# Nanobody design against a thiamine phosphate synthase/TenI domain protein

The target is a thiamine phosphate synthase/TenI domain-containing protein from Actinomycetota.

Target sequence: MAPRLLVLTDRSQLPPGRSLVEQVSRCVDADARWVLLRERALPTPERTRLASELARLLHPVGGRLLVAAPDLGPGADGLHLRATDPPWTGRPLVVGRSVHDEAELRAAVAQGCDYVTLSPYAATASKPGYGPALGPAGLRRVLDAAPPDGTRVLALGGISPRNAAEAVAAGAHGVAVMGEVMRAGDPGSVIRDLLAALG

Starting nanobody, numbered sequentially along the chain: QVQLQESGGGLVQAGGSLRLSCAASGTDFIFDFMGWYRQAPGKERELVAGIDRLGSTNYADSVKSRFTISRDNAKNTVYLQMNSLKPEDTAVYYCAAEGLSLGDYEYWGQGTQVTVSS

Modelled complex:
Amino acid sequence: MAPRLLVLTDRSQLPPGRSLVEQVSRCVDADARWVLLRERALPTPERTRLASELARLLHPVGGRLLVAAPDLGPGADGLHLRATDPPWTGRPLVVGRSVHDEAELRAAVAQGCDYVTLSPYAATASKPGYGPALGPAGLRRVLDAAPPDGTRVLALGGISPRNAAEAVAAGAHGVAVMGEVMRAGDPGSVIRDLLAALG
Amino acid sequence: QVQLQESGGGLVQAGGSLRLSCAASGTDFIFDFMGWYRQAPGKERELVAGIDRLGSTNYADSVKSRFTISRDNAKNTVYLQMNSLKPEDTAVYYCAAEGLSLGDYEYWGQGTQVTVSS
């Protein structure tokens, strides 16, 4: 079980006056079904309350809430691990992992991850030290070198409605998106455009 | 090119204090999350304290009220003030930073040893 469109949260990019719960509510109304709650610096009781609020939006429509490690308990349907986190051995969950190259992808596949996010797909003005943006050619090279087998690959990094179809054509199962949705005044429109691009 | 450099570790008597610093270089980017992790011999690396760019903080139960994390975005630096140190706090302390404007990146420093003698 794995997403084709995964929405990552980032409170710091929300439009003025917009709460995270309201931003996600608008995404769910536009048929987003998979949300990854990040917000790891929130104290655990506050993060858990937020997870419960997001789950109440998602579960009635068959959506899934993932949380960035550590686990927050029964309201979370899945757990997303960093590239360097140890393999998950706890309760049954959808398990995802961040990967950035073929070696990390191969390790995630060997561990039986349900999905990975493979980044960065598109360049921005600033590039962290994980190397240049993959683009469609880089994504194809990584997938050829480390066949994903049963693990679904989501392209992440600079994803928008303008490049989501390109990423899938290059071999991604789907896409993960953060800033384009979090910053949007009308995130529902962005979600609908992304879903249309994914087909 | 992004580099995280820890400083401020060392040997200290139980009950003493240390202040760790971690400066990020090679980028003007303000990280979404910066934090301190520690790893004692034979144990898994654990989060000690984290802070996001909005100023929210999270602490391991074992260090609450004794440790304080803060960040200076102008200097792209995160600090860990460690008071009332115990021998159990002995570990290599690692700085970590995460930024998602370009994907789900994580960066790690090389670590600084903190040793608390009884």

All structures and binding effects described here are model predictions, and none is an experimental finding.

## CDR2 and the polar contacts of CDR3

Where L54Y and E98Q are made together, the binder's predicted affinity falls sharply. In the starting design, L54 of CDR2 lies against target R11 and S12, while E98 of CDR3 forms salt bridges with target R40 and R82. The variant cannot be placed reliably on the target. Glutamine keeps the shape of glutamate but drops its charge, a plausible cost between arginines, though the bulkier tyrosine may also contribute.

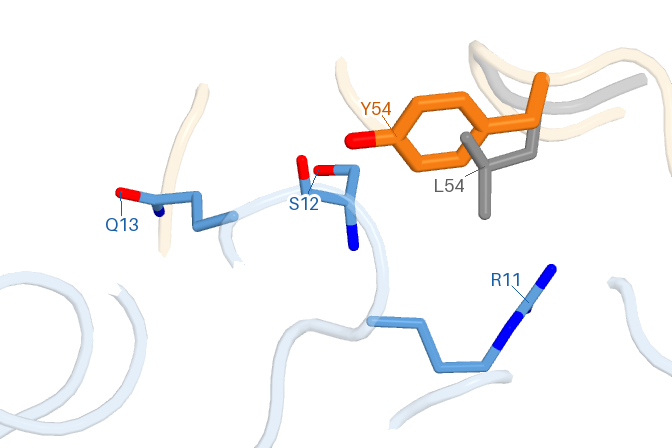
L54Y, laid onto the earlier design's pose near target R11, S12 and Q13, with the old side chain gray, the new one orange and the target's residues blue. The close-ups each come from a single predicted structure, whose polar contacts are dashed; the discussion ignores those that don't recur across predictions.

The L100Y and D104N variant's affinity probably stays level with the running best, still the starting design. In CDR3, Y100 rests on target R38 and M178 just as leucine does, so a ring seems to fit here. N104 gives up the aspartate's hydrogen bonds to target H80, S98 and H100, and binder D32 loses its salt bridge to target R38. Either these bonds matter little or the tyrosine makes up for them. Neither replacement is kept.

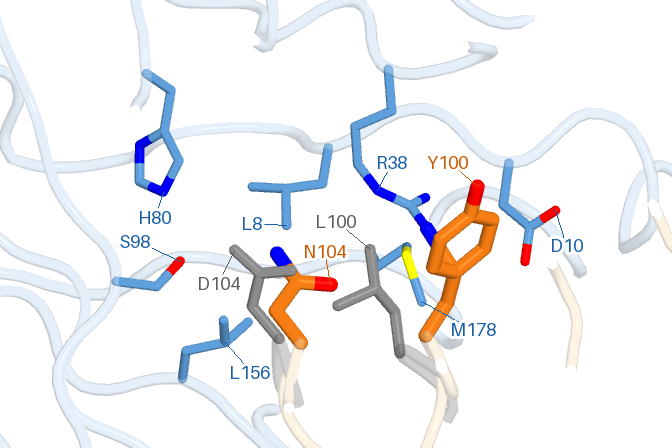
D104N and L100Y with target residues including R38, H80, S98 and M178.

The binder carrying G50H and L100I is predicted to bind far more weakly than the running best, and it finds no dependable position on the target. G50 of CDR2 only grazes target A41, and a histidine may be too large for that spot. Isoleucine also branches closer to the backbone than leucine, which could alter the fit against target R38 and M178. The two effects cannot be separated.

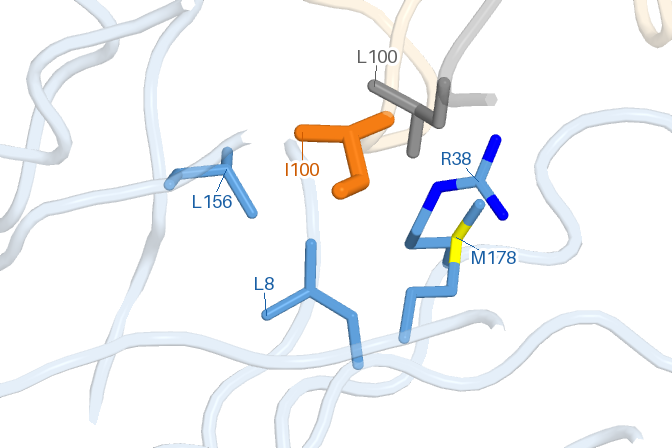
L100I, laid onto the earlier design's pose, with target L8, R38, L156 and M178.

When introduced into CDR3, E106W and Y107G greatly impair modelled binding. E106 makes a salt bridge with target R82 and hydrogen bonds with target A83, T84 and Y130, whereas tryptophan merely leans on R82. Glycine removes the ring that Y107 sets against target P128 and Y130. Binder E98 also trades its salt bridge with target R82 for one with R38. The loss of both a polar network and an aromatic contact probably explains the drop.

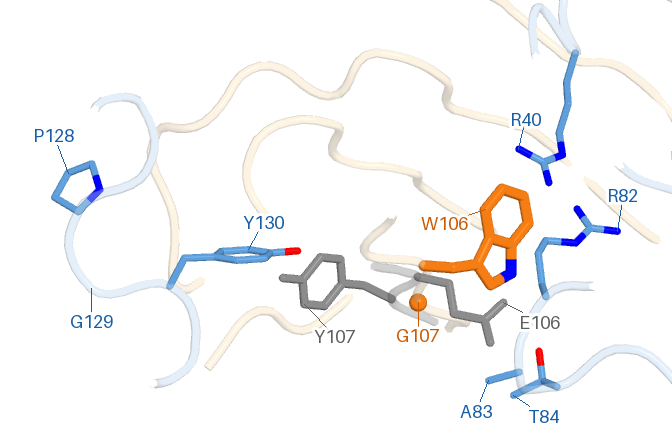
E106W and Y107G with target R82, A83, T84, P128 and Y130 among the residues drawn.

## The loops around target R11, A41 and Y130

D32L with F33Y, both in CDR1, is likely a wash for binding. D32 has a mixed environment, forming a salt bridge with target R38 while sitting near the like charge of target D10. Leucine removes both interactions and touches D10, so the effects may cancel, and binder E98 picks up a salt bridge to R38. Y33 covers target R40 and A41 as phenylalanine does. The starting design remains the running best.

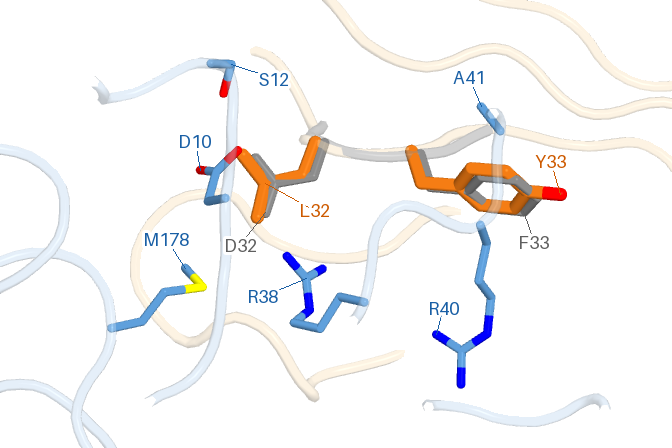
D32L and F33Y with target residues including D10, R38, R40 and A41.

Where S56T and G103R are made, computed affinity drops. In CDR2, threonine gives up the serine's hydrogen bond to target R11 and lies against target A41 and L42. In CDR3, R103 replaces a glycine that skims target S119 and L156, reaching target P120 and hydrogen bonding to the backbone of Y130. Meanwhile binder Y105 loses contact with Y130, and binder E106 loses its salt bridge to target R82. The long arginine may be making its contacts at its neighbours' expense.

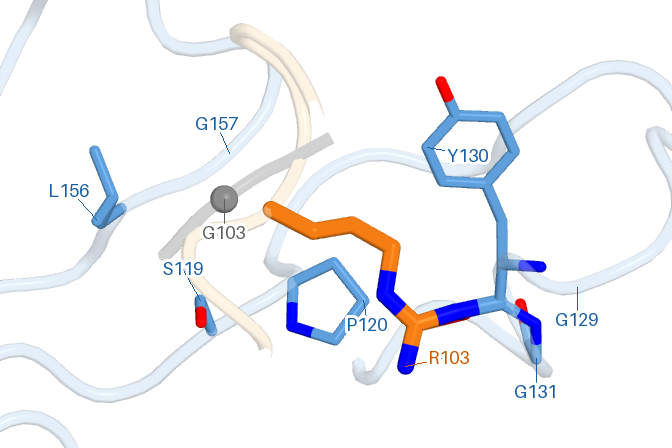
G103R with target residues including S119, P120, Y130 and L156.

The D104N and E106L variant's affinity probably sinks far below the running best, and its placement on the target is uncertain. Both replacements remove a negative charge from CDR3. Because D104N is tolerated alongside L100Y, suspicion falls mainly on E106L, whose hydrocarbon side chain can neither pair with target R82 nor hydrogen bond to target T84.

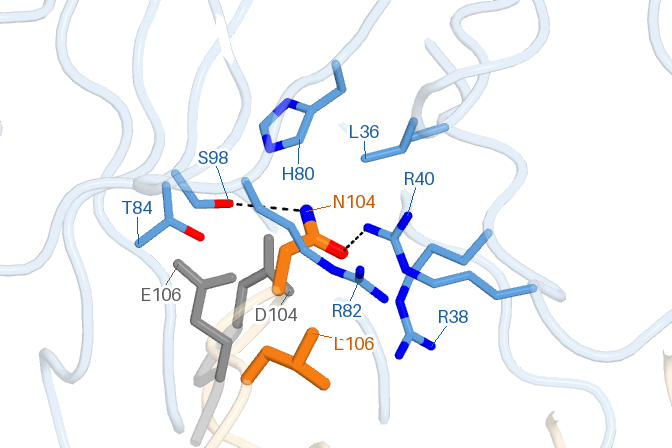
D104N and E106L with target residues including H80, R82, T84 and S98.

The binder carrying F29M and F33L in CDR1 is expected to underperform the running best by a wide margin, with no trustworthy bound structure. F29 has no lasting contact with the target, while F33 covers target R40 and A41. A flat ring at 33 may suit that surface better than leucine, although F29 could matter indirectly by supporting the loop.

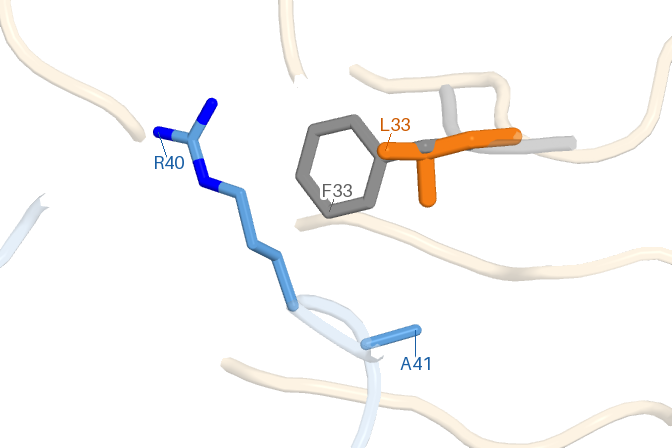
F33L with target R40 and A41.

When introduced into CDR2, D52Y and T57K severely weaken predicted binding and leave the binder without a well-defined position. D52 forms a salt bridge with target R11 and touches target A41, though it also lies near the like charge of target E39. T57 bonds to A41 backbone to backbone, which lysine could in principle still do. Exchanging the small acid for a bulky neutral ring is therefore the likelier cause, but the added positive charge may also count.

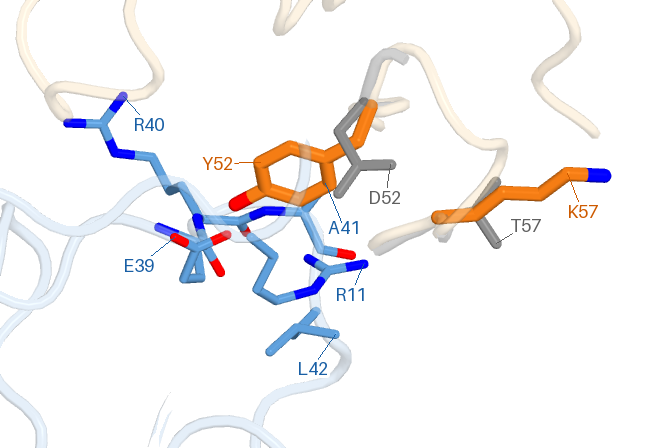
D52Y and T57K, laid onto the earlier design's pose, with target R11, E39, R40, A41 and L42.

R53N with Y107N is likely a setback for binding. R53 of CDR2 forms a salt bridge with target D10 and a hydrogen bond with target S12, and the shorter asparagine only brushes S12. N107 gives up the tyrosine's contact with target P128 and scarcely reaches Y130. Next to it, binder E106 loses hydrogen bonds to target A83 and Y130, which suggests that the ring at 107 helps hold this stretch of CDR3 in place.

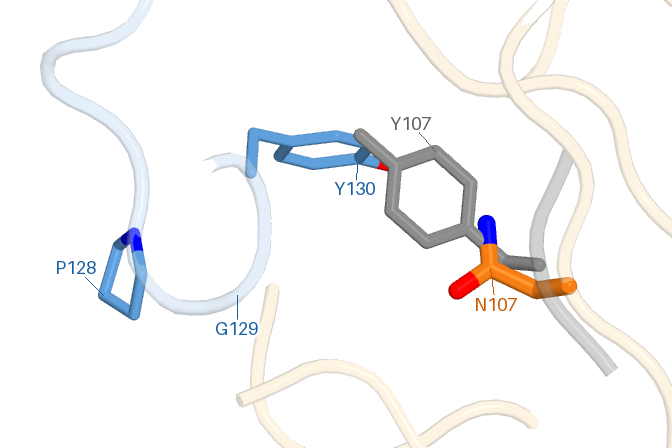
Y107N with target P128, G129 and Y130.

Where N58L and E98Q are made, predicted affinity falls steeply, and no reliable complex emerges. N58 of CDR2 lies along target A41, L42 and P43, and the effect of leucine there is unknown. E98Q is shared with the first candidate, which fares similarly, so the lost charge between target R40 and R82 is the simplest explanation for both.

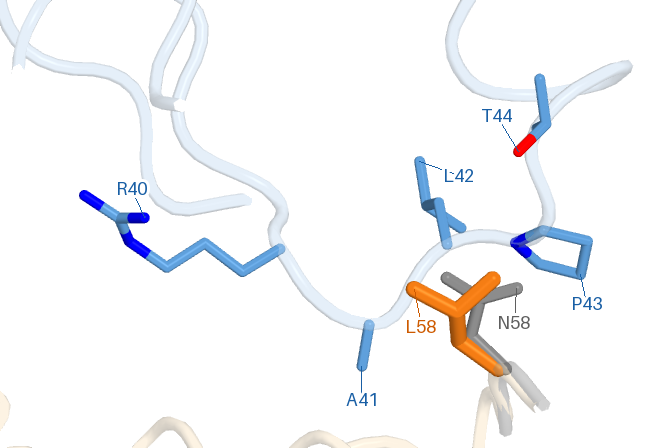
N58L with target R40, A41, L42, P43 and T44.

## The middle of CDR3 and the CDR2 edge

The G99N and L100F variant's affinity probably rises above the running best. Glycine at 99 makes no lasting target contact, whereas asparagine hydrogen bonds to target Y130. F100 meets target R38 and M178 as leucine does, with a broader face that suits both arginine and methionine. Binder L102 gains contacts with target A123 and Y130, while binder D32 loses its salt bridge to R38 and binder R53 its hydrogen bond to target S12. The gain could come from either replacement, and both are carried forward in the new running best.

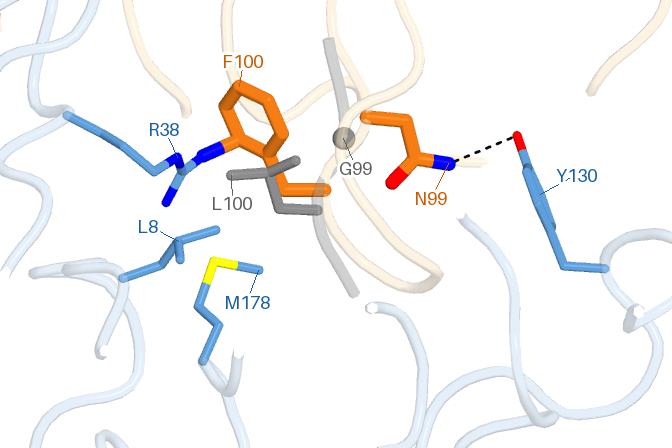
L100F and G99N with target L8, R38, Y130 and M178.

The binder carrying the further replacements S56T and N58F is predicted to outperform the running best. In this background S56 has only glancing contacts, and threonine settles against target A41 and L42. F58 keeps the backbone hydrogen bond to A41 and lies against that residue, but loses the asparagine's bonds to the backbone of target R40 and L42. A more hydrophobic cover over A41 may help, though the contacts do not fully explain the gain. S56T also appears in the weaker G103R candidate, so it is not a dependable benefit by itself. Both replacements are kept.

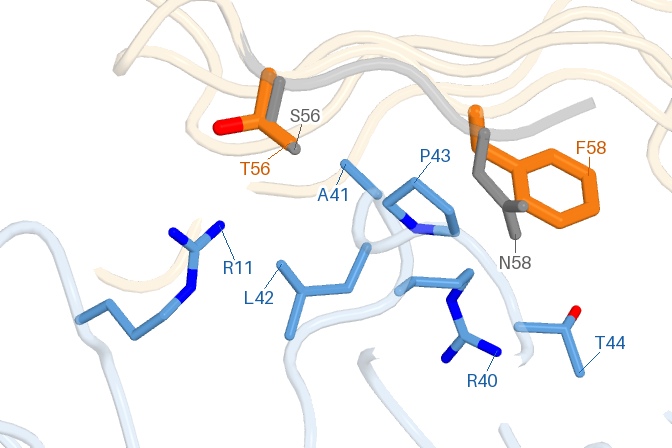
N58F and S56T with target residues including R40, A41, L42 and P43.

When introduced into the running best, F33Y and S101R strongly impair computed binding. Y33 still covers target R40 and A41. In CDR3, S101 makes a backbone hydrogen bond with target T124, which R101 loses while bringing its positive charge near target R183. Since F33Y is tolerated alongside D32L in the starting design, the arginine is the likelier cause, perhaps through charge repulsion.

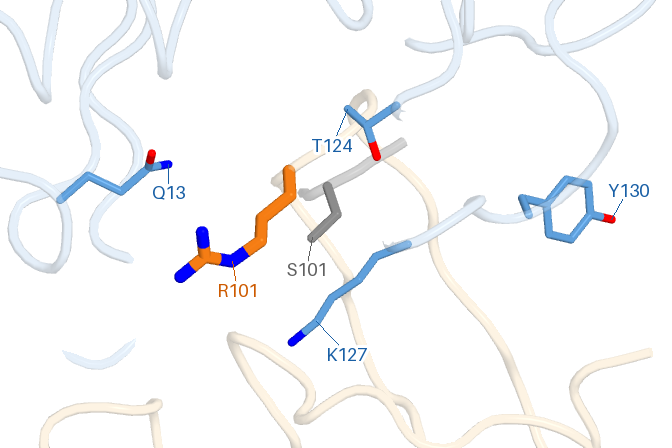
S101R with target Q13, T124, K127 and Y130.

R53I with Y105R is likely an improvement in binding. By this stage R53 only rests against target S12, with no salt bridge to D10, so little is lost when isoleucine draws back. In CDR3, R105 keeps the tyrosine's contact with target H100 but not with P120. Neither new side chain adds a contact, so the benefit may be indirect: binder N99 regains its hydrogen bond to target Y130 and now lies against that residue. Both replacements join the running best.

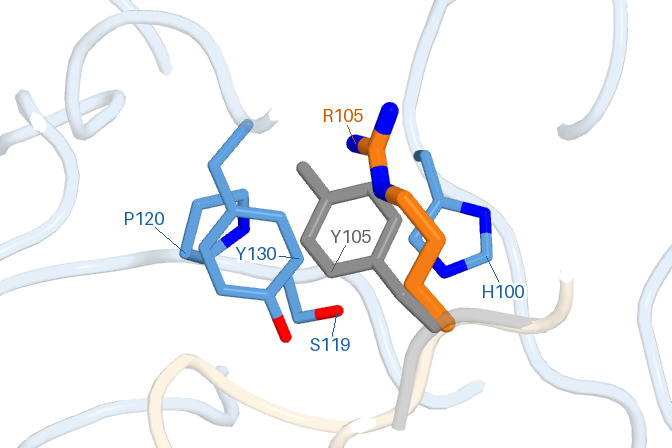
Y105R with target H100, S119, P120 and Y130.

Where F29L and D52S are made, modelled affinity plunges and the binder's position becomes uncertain. F29 only grazes target P128, while D52 still forms its salt bridge with target R11. Serine is small, so crowding is an unlikely explanation, and what it shares with the earlier tyrosine is the lack of a charge. This points to the salt bridge, though both candidates that replace F29 also fare badly.

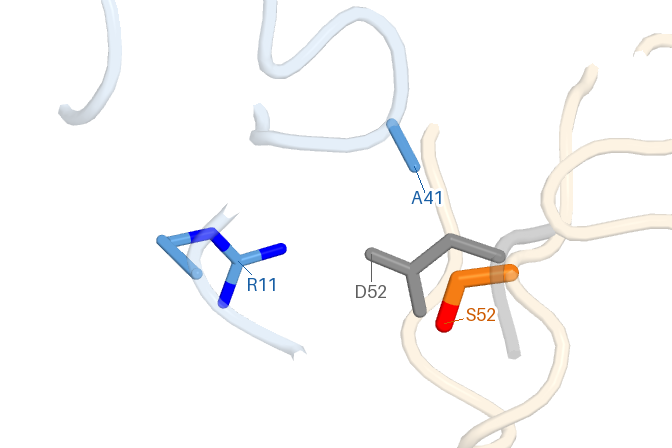
D52S, laid onto the earlier design's pose, with target R11 and A41.

The E98Y and L102I variant's affinity probably sinks far below the running best, again without a reliable bound structure. Tyrosine cannot reproduce the salt bridges of E98 with target R40 and R82, consistent with the E98Q candidates. Isoleucine may also disturb the fit of L102 against target T124 and Y130. Neither replacement is kept.

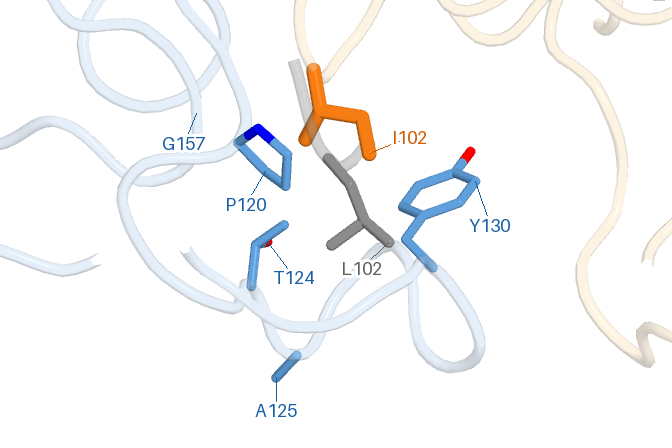
L102I with target P120, T124, A125, Y130 and G157.

## What the target wants from a binder

The best design overall carries R53I, S56T, N58F, G99N, L100F and Y105R. It is predicted to bind far better than the starting nanobody, and its interface is modelled with confidence.

Final sequence: QVQLQESGGGLVQAGGSLRLSCAASGTDFIFDFMGWYRQAPGKERELVAGIDILGTTFYADSVKSRFTISRDNAKNTVYLQMNSLKPEDTAVYYCAAENFSLGDREYWGQGTQVTVSS

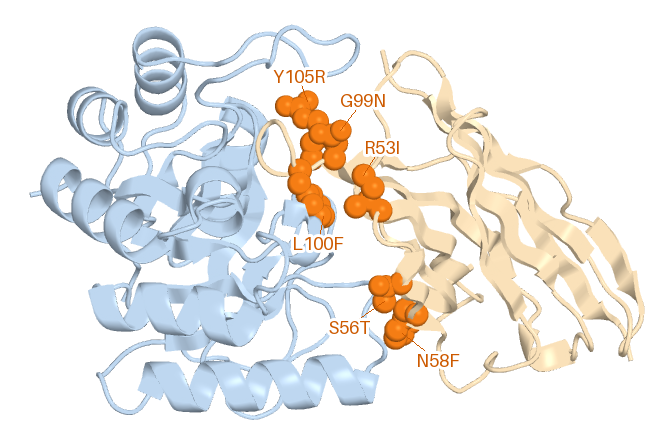
The whole final complex, with the target pale blue, the binder pale orange and the side chains that differ from the start as orange spheres.

The predictions favor acidic side chains facing the target's arginines and nearby polar groups. Binder E98 pairs with target R40 and R82, binder D52 pairs with target R11, and binder E106 lies against R82 while hydrogen bonding to target A83 and T84. Every candidate that replaces one of these is predicted to bind far worse, although each also carries another replacement. Binder D32 and D104 appear more forgiving, and the R53 salt bridge is absent from the best design.

Around these charges, the predictions favor aromatic rings at binder 33, over target R40 and A41, and at binder 100, against target R38 and M178. Binder T56 and F58 together suit the edge at target A41 and L42. Target Y130 is met by a hydrogen-bonding asparagine at binder 99 and a leucine at 102, while I53 and R105 are favored as a pair.

The main thing to avoid is neutralizing binder positions 52, 98 or 106. With less certainty, the predictions also disfavor arginine at binder 101 or 103, a bulky residue at 50, and the loss of the rings at 29, 33 or 107.